# Side-chain swaps in a minibinder against flagellar FliJ

The target is the flagellar protein FliJ from Nitrospiria, and the sequence used here may represent one domain of it.

Target sequence: MNWTTLLRFRKQVEDLAREEVVLAEWRKSQIRSKRDDLMIEMEAVATELEQRIRVGIDNMIAEQRYQWMDRISTAIEQQSQQIQDVEDKLAGLRATLKKAHHARRVVELVIAKKEEEVMQKVATQEQQMQEDVTAHAYATSQLEEMTQ

The site lies at the target's N-terminus and along the helix that follows, a surface of mixed nonpolar, polar and charged side chains. The binder, 68 residues long, meets it with two helices.

Starting design: PSEAEKAFLRALIAELQGLIAKLEREVPGYQREVAKTGSKFAANKIRRHKKRIGIFAQAIKELADQMQ

A model of the two together, with the target as the first chain:
Amino acid sequence: MNWTTLLRFRKQVEDLAREEVVLAEWRKSQIRSKRDDLMIEMEAVATELEQRIRVGIDNMIAEQRYQWMDRISTAIEQQSQQIQDVEDKLAGLRATLKKAHHARRVVELVIAKKEEEVMQKVATQEQQMQEDVTAHAYATSQLEEMTQ
Amino acid sequence: PSEAEKAFLRALIAELQGLIAKLEREVPGYQREVAKTGSKFAANKIRRHKKRIGIFAQAIKELADQMQ
Repeated sequence: MNWTTLLRFRKQVEDLAREEVVLAEWRKSQIRSKRDDLMIEMEAVATELEQRIRVGIDNMIAEQRYQWMDRISTAIEQQSQQIQDVEDKLAGLRATLKKAHHARRVVELVIAKKEEEVMQKVATQEQQMQEDVTAHAYATSQLEEMTQ
Repeated sequence: PSEAEKAFLRALIAELQGLIAKLEREVPGYQREVAKTGSKFAANKIRRHKKRIGIFAQAIKELADQMQ
């Protein structure tokens, strides 16, 4: 199994899942901003209407303002529903990202373990080679002493 | 390869196929957005989606070859 190639695939899958979460979070923020603007507009219309009523307002104009406030209220409700829909989608997207992240981490751990095993084999081979060199040098020295 | 390795590769191929299908389903929506508004964001999403579909399709071929 080519573990380095698999890691690259898992990173790509995780990156795609992360991009989905970020895009959905951005969309939710935009919808919230639109709802906040509508809430500010509603407050402004309500405040203006109160002031006009105090100084005397034509009933037809008052009815038009109430109808306008009703339309704003409906728009606010629509934005609130869209926010809930995005939040429901985000739960699934975050779960998918979590799974993709864990899958990448598993592959990283396998690679790290395989690298550790290679380093242990190299160290063992180097130790054996050094022991062989030392033993040969000692045996050669012993033969030289015996022949003198 | 072992039957366990083949099962793992098949699962990975199925995962990649599911991702391709998801990306392909999203492209028409971005295409309509480009046609309607000229959105550079949507055009970039189409380009990135098509590039990833190609990468995933090639990966599927490589994984299928490993099962032989």

All structures and binding outcomes here come from computation, not experiment. Each variant makes one swap in the working design, meaning the best design so far, and is compared with it. A swap carries forward only where stated.

## L to G at position 19

Binder L19, on the first helix, rests against target V13. When glycine is introduced, the predicted complex is far weaker. No reliable bound arrangement emerges, so there are no new contacts to read. Glycine removes the nonpolar side chain and also favors a helix much less than leucine does, and either effect could account for the loss.

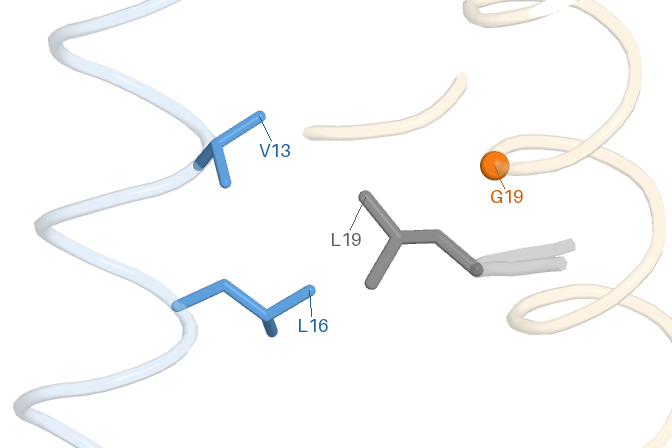
L to G at binder position 19, with the old side chain in gray, the new residue in orange, and target V13 and L16 in blue. Each close-up shows one of several predicted models, with close polar atoms joined by dashes; the text counts only contacts that most of the models share.

## F to Y at position 41

Binder F41, on the second helix, lies against target L23. For the tyrosine variant, the interface is predicted to bind no differently. Y41 keeps the same contact, which suggests that the ring does the packing and the added hydroxyl is simply tolerated.

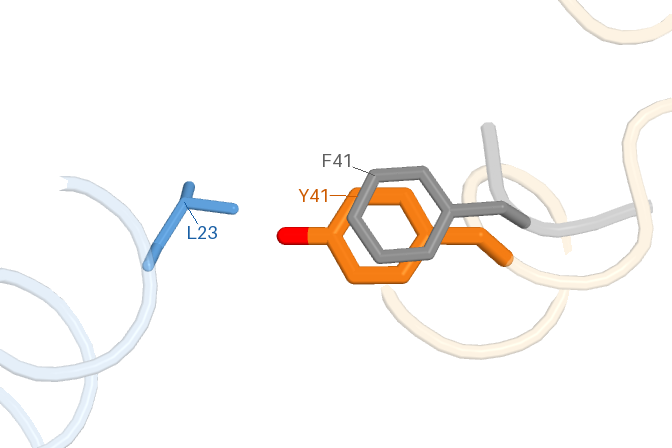
F to Y at binder position 41, beside target L23.

## L to R at position 9

Binder L9, early in the first helix, packs against target M1. With arginine, this binder is expected to grip the target about as well. The arginine only grazes M1, while binder L19 picks up a contact with target F9. Close packing from position 9 appears to be dispensable.

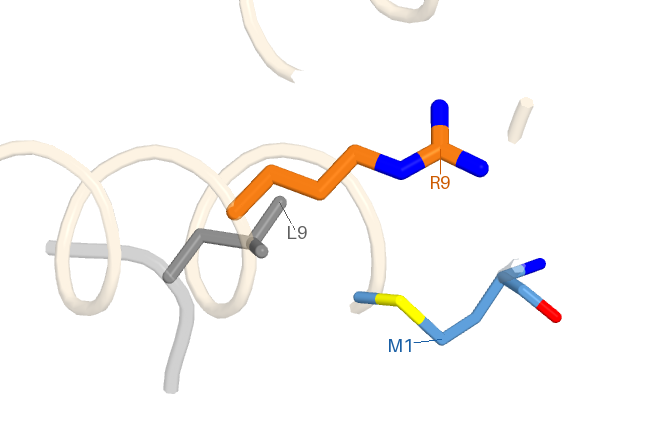
L to R at binder position 9, beside target M1.

## Q to M at position 66

Binder Q66, near the end of the second helix, makes only glancing contact with target M1. Predicted affinity with methionine shows no real departure from the working design. M66 brushes target N2 instead, probably burying too little surface for its greater hydrophobicity to count.

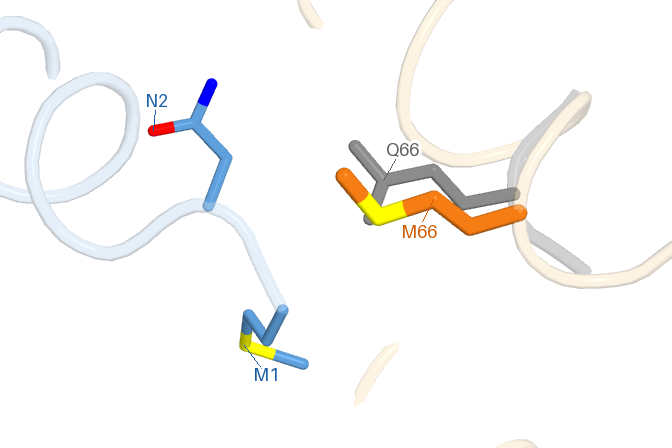
Q to M at binder position 66, with target M1 and N2.

## L to V at position 9

This swap replaces binder L9, which sits against target M1, with a shorter, branched side chain. When valine is introduced, the modelled complex is about as tight as before. V9 hardly reaches M1. Arginine and valine both loosen this contact without a clear cost, so it probably contributes little.

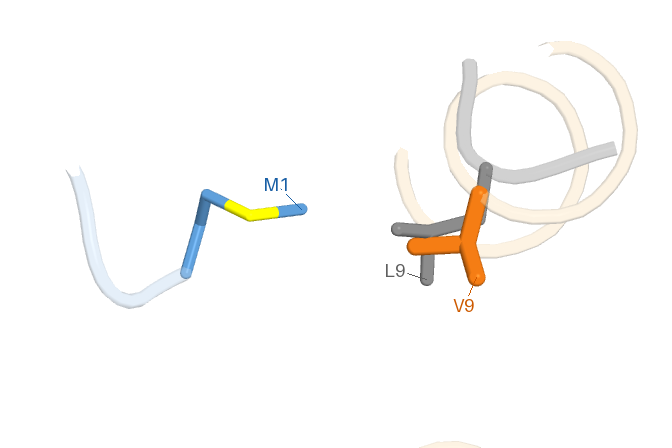
L to V at binder position 9, beside target M1.

## L to F at position 23

Binder L23, on the first helix, meets target L16. For the phenylalanine variant, the interface is predicted to bind worse. The binder cannot be placed on the target with confidence. One plausible reason is crowding, since binder R52 and F56 also gather around target L16 and may leave little room for a rigid ring.

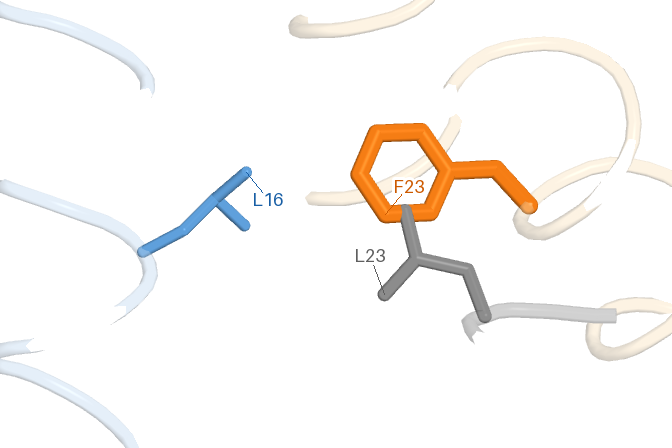
L to F at binder position 23, beside target L16.

## E to D at position 15

Binder E15, on the first helix, forms a salt bridge with target R10. With aspartate, this binder is predicted to grip the target less well. D15 has no consistent partner on the target, although binder F56 gains a contact with target V13. The charge is unchanged, so the likely problem is reach: aspartate is one methylene shorter.

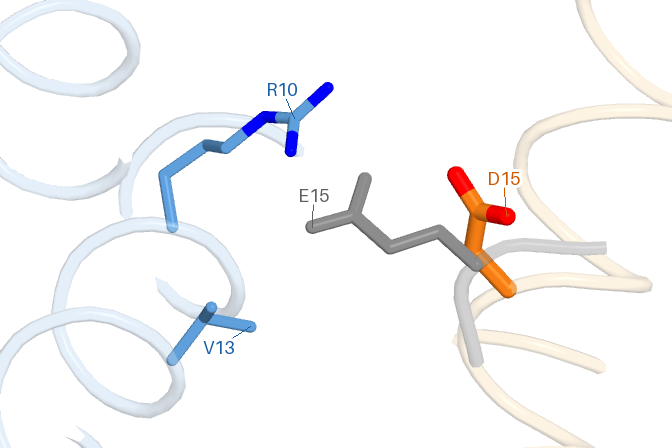
E to D at binder position 15, with target R10 and V13.

## F to V at position 56

Binder F56, on the second helix, lies across target Q12 and L16. Predicted affinity with valine falls far below that of the working design, and the bound geometry becomes uncertain. Valine is nonpolar too, but it probably cannot span the surface the ring covers, and its branching near the backbone is less suited to a helix.

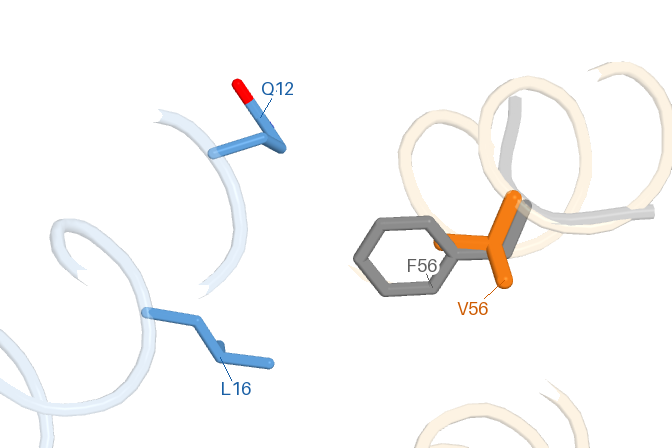
F to V at binder position 56, overlaid on the working design's pose, with target Q12 and L16.

## R to N at position 52

Binder R52, on the second helix, packs against target L16 and forms a salt bridge with target E19. When asparagine is introduced, the computed complex is weaker. N52 loses the bridge and only skims L16, while binder F56 adds a contact with target V13. Arginine seems to offer both a long packing surface and a charged tip, and a short, neutral amide replaces neither.

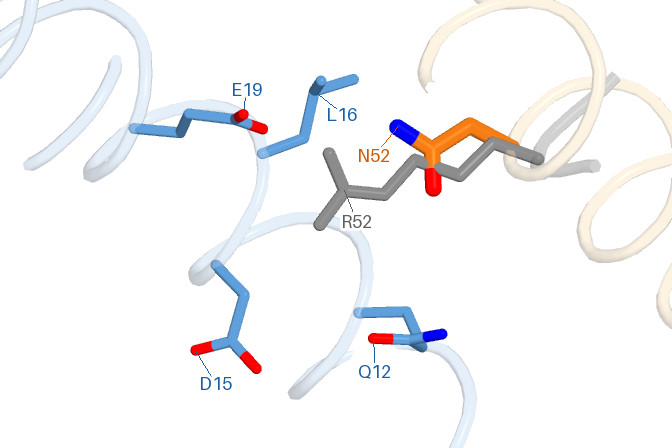
R to N at binder position 52, with target Q12, D15, L16 and E19.

## L to K at position 12

Binder L12, on the first helix, nestles against target L6. For the lysine variant, the interface is predicted to bind far worse. There is no dependable model of its contacts. The likely cost is putting a charge into a leucine-to-leucine contact, where it would have to shed water.

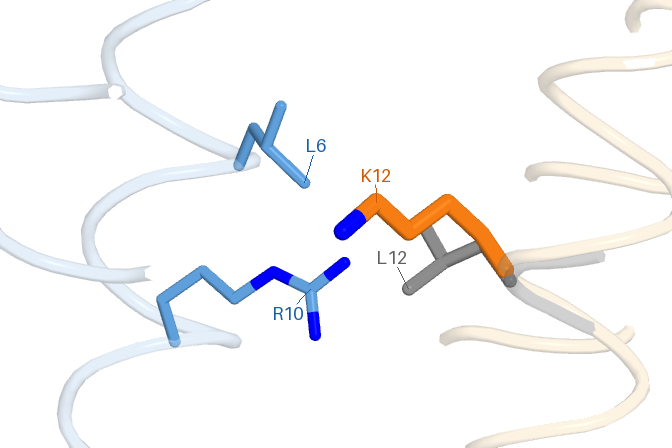
L to K at binder position 12, overlaid on the working design's pose, with target L6 and R10.

## R to E at position 52

This swap reverses the charge of binder R52, the partner of target L16 and E19. With glutamate, this binder is expected to grip the target far worse, and its placement is unresolved. Repulsion from target E19, and perhaps nearby target D15, would explain why an acid costs more here than neutral asparagine does.

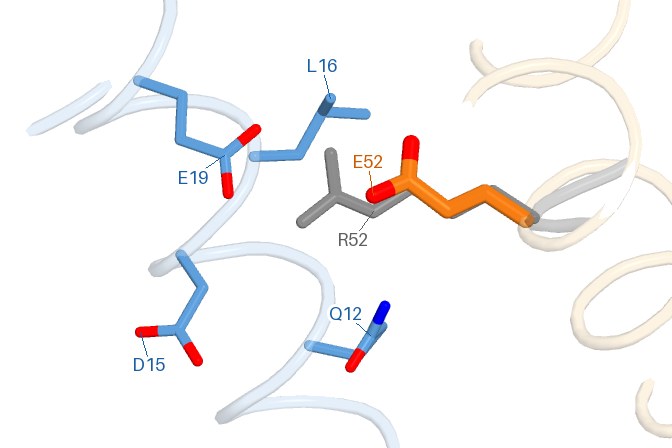
R to E at binder position 52, overlaid on the working design's pose, with target Q12, D15, L16 and E19.

## F to S at position 56

Here a small polar residue replaces binder F56, which covers target Q12 and L16. Computed affinity with serine declines from the working design. S56 hydrogen-bonds to Q12 but gives up L16. Elsewhere, binder K45 forms a salt bridge with target E19, and binder Q66 packs against target N2 and hydrogen-bonds to its backbone. These contacts may partly offset the missing ring, which could be why serine costs less than valine.

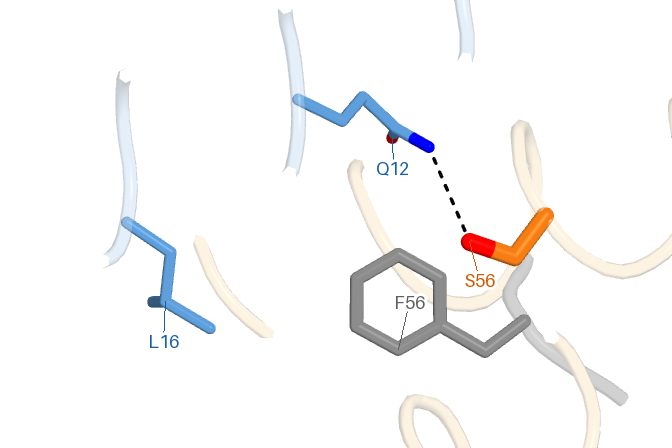
F to S at binder position 56, with target Q12 and L16.

## F to Y at position 56

This swap adds a hydroxyl to the binder ring that lies on target Q12 and L16. When tyrosine is introduced, the predicted complex is far weaker. No trustworthy pose is available to show why, though the hydroxyl may lack room or a bonding partner. Taken with valine and serine, the result suggests that this position depends on the particular shape and nonpolar tip of phenylalanine.

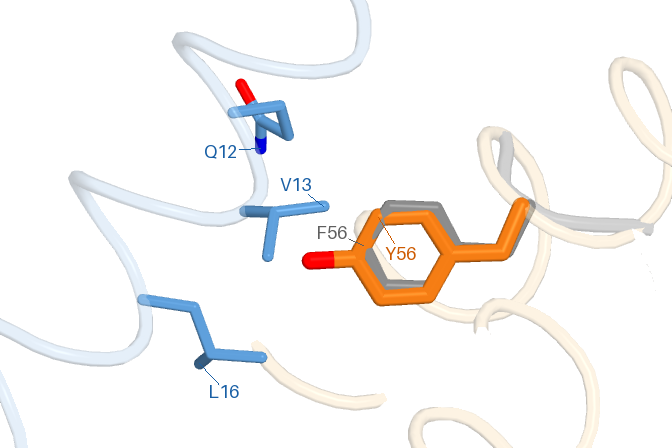
F to Y at binder position 56, overlaid on the working design's pose, with target Q12, V13 and L16.

## L to F at position 63

Binder L63, late in the second helix, has no consistent contact with the target. For the phenylalanine variant, the interface is predicted to bind far better, and the swap joins the working design.

F63 packs against target T5 and L6. Binder L19 and F56 also gain contacts with target F9, and binder Q66 settles against target M1. The larger ring probably bridges a gap that leucine leaves open, and it may help seat both helices on the target.

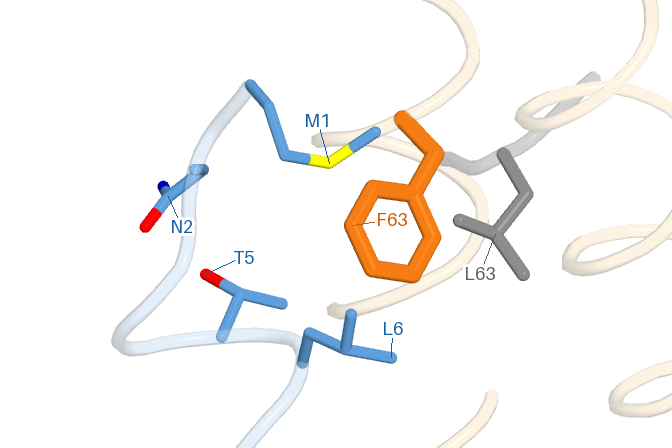
L to F at binder position 63, with target M1, N2, T5 and L6.

## R to M at position 48

Binder R48, on the second helix, forms a salt bridge with target E19. With methionine, this binder is predicted to grip the target about the same. M48 makes no lasting target contact. The bridge therefore seems to add little, perhaps because binder R52 can pair with the same glutamate.

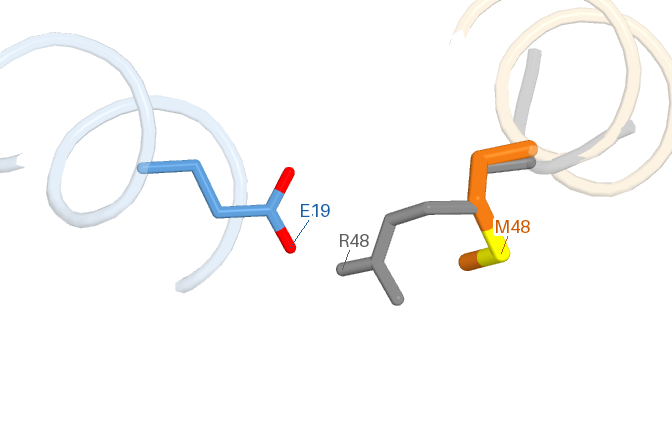
R to M at binder position 48, beside target E19.

## A to F at position 59

Binder A59, on the second helix, just brushes target T5. Predicted affinity with phenylalanine improves on the working design, so F59 is carried forward alongside F63.

The new ring contacts target T5, R8, F9 and Q12. Binder L12 and F63 gain packing with target F9, and binder E5 with target M1. In exchange, binder R52 loses a hydrogen bond to target Q12, binder F56 leaves target F9, and binder Q66 no longer packs against target M1. The broad surface covered by the ring probably outweighs these losses.

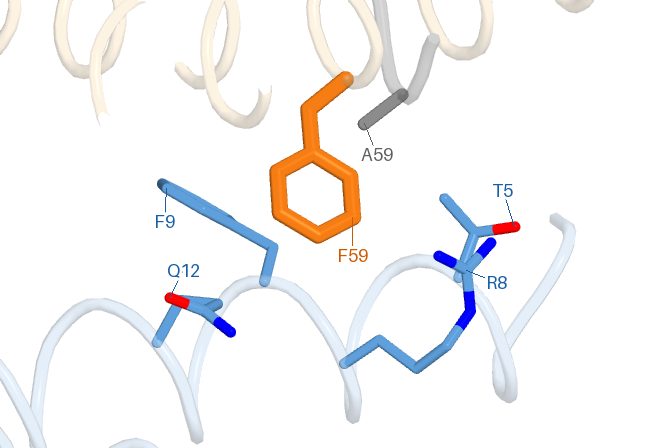
A to F at binder position 59, with target T5, R8, F9 and Q12.

## R to K at position 48

Binder R48 still pairs with target E19, and this swap keeps its charge on a shorter side chain. When lysine is introduced, the modelled complex is essentially no tighter or weaker. K48 holds no steady contact with the target. As with methionine, the bridge goes without a clear penalty, which supports a minor role for it.

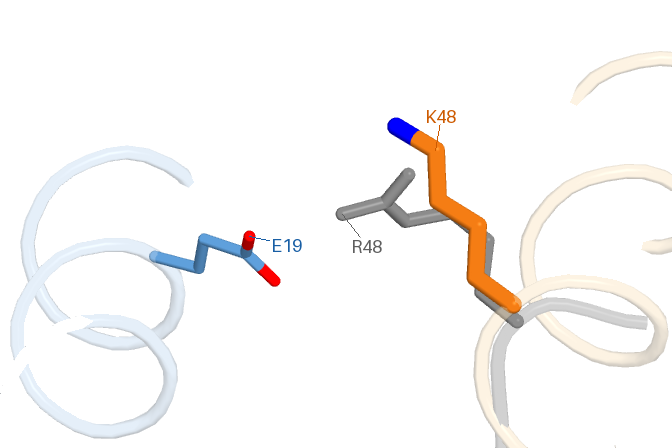
R to K at binder position 48, beside target E19.

## K to Q at position 45

Binder K45, on the second helix, lightly touches target L23. For the glutamine variant, the interface is expected to bind about as before. Q45 has no regular target partner, and binder R52 regains its hydrogen bond to target Q12. Position 45 seems too peripheral for the loss of its charge to matter.

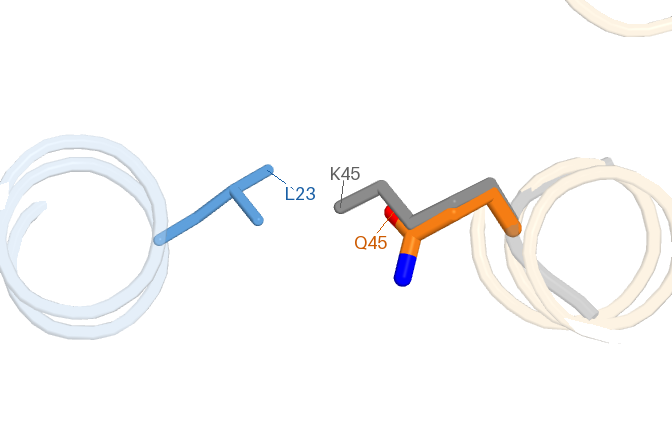
K to Q at binder position 45, beside target L23.

## F to Y at position 59

Binder F59 sits among target T5, R8, F9 and Q12. With tyrosine, this binder's predicted grip is about the same. Y59 keeps T5, R8 and F9 but no longer packs against Q12, which instead takes a hydrogen bond from binder R52. Binder E5, I55 and F63 lose their packing with target M1, Q12 and F9, respectively. Either ring appears to cover this patch adequately, and F59 stays.

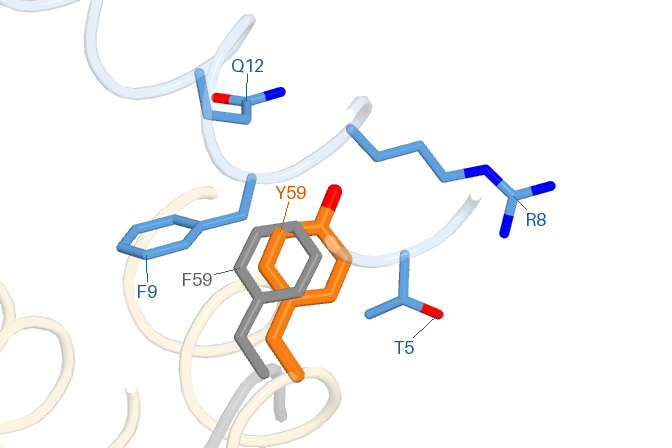
F to Y at binder position 59, with target T5, R8, F9 and Q12.

## The final design

The best design in the series carries L to F at position 63 and A to F at position 59. It is predicted to bind far better than the starting design, and its interface is modelled with confidence.

Final sequence: PSEAEKAFLRALIAELQGLIAKLEREVPGYQREVAKTGSKFAANKIRRHKKRIGIFAQFIKEFADQMQ

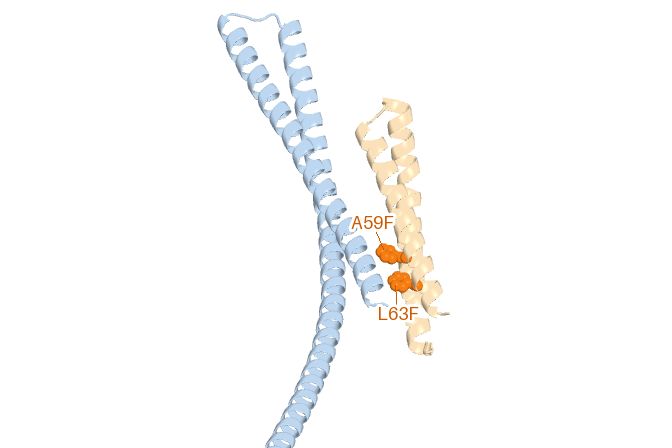
The whole final complex, with the target in pale blue, the binder in pale orange, and the side chains that differ from the start as orange spheres.

## What this target wants from a binder

The predictions favor a row of aromatic side chains on the binder's second helix: phenylalanine at 63 against target T5, L6 and F9, phenylalanine or tyrosine at 59 over target T5, R8 and F9, and phenylalanine at 56 against target L16. On the first helix, they favor keeping the leucines at 12, 19 and 23, which together cover target L6, F9 and L16 in the final design.

They also favor two long, charged side chains: glutamate at 15 to reach target R10, and arginine at 52 to lie along target L16 and pair with target E19. Not every salt bridge counts equally, as the one from binder position 48 can be lost at little predicted cost. Binder positions 9, 41, 45 and 66 likewise tolerate the swaps tried, without gaining from them.

On the same predicted evidence, the binder should avoid lysine at 12, a shorter acid at 15, glycine at 19, a bulky ring at 23, and a short amide or especially an acid at 52. Tyrosine has to be judged position by position: it is acceptable at 41 and 59, but should be avoided at 56, along with the smaller valine and serine.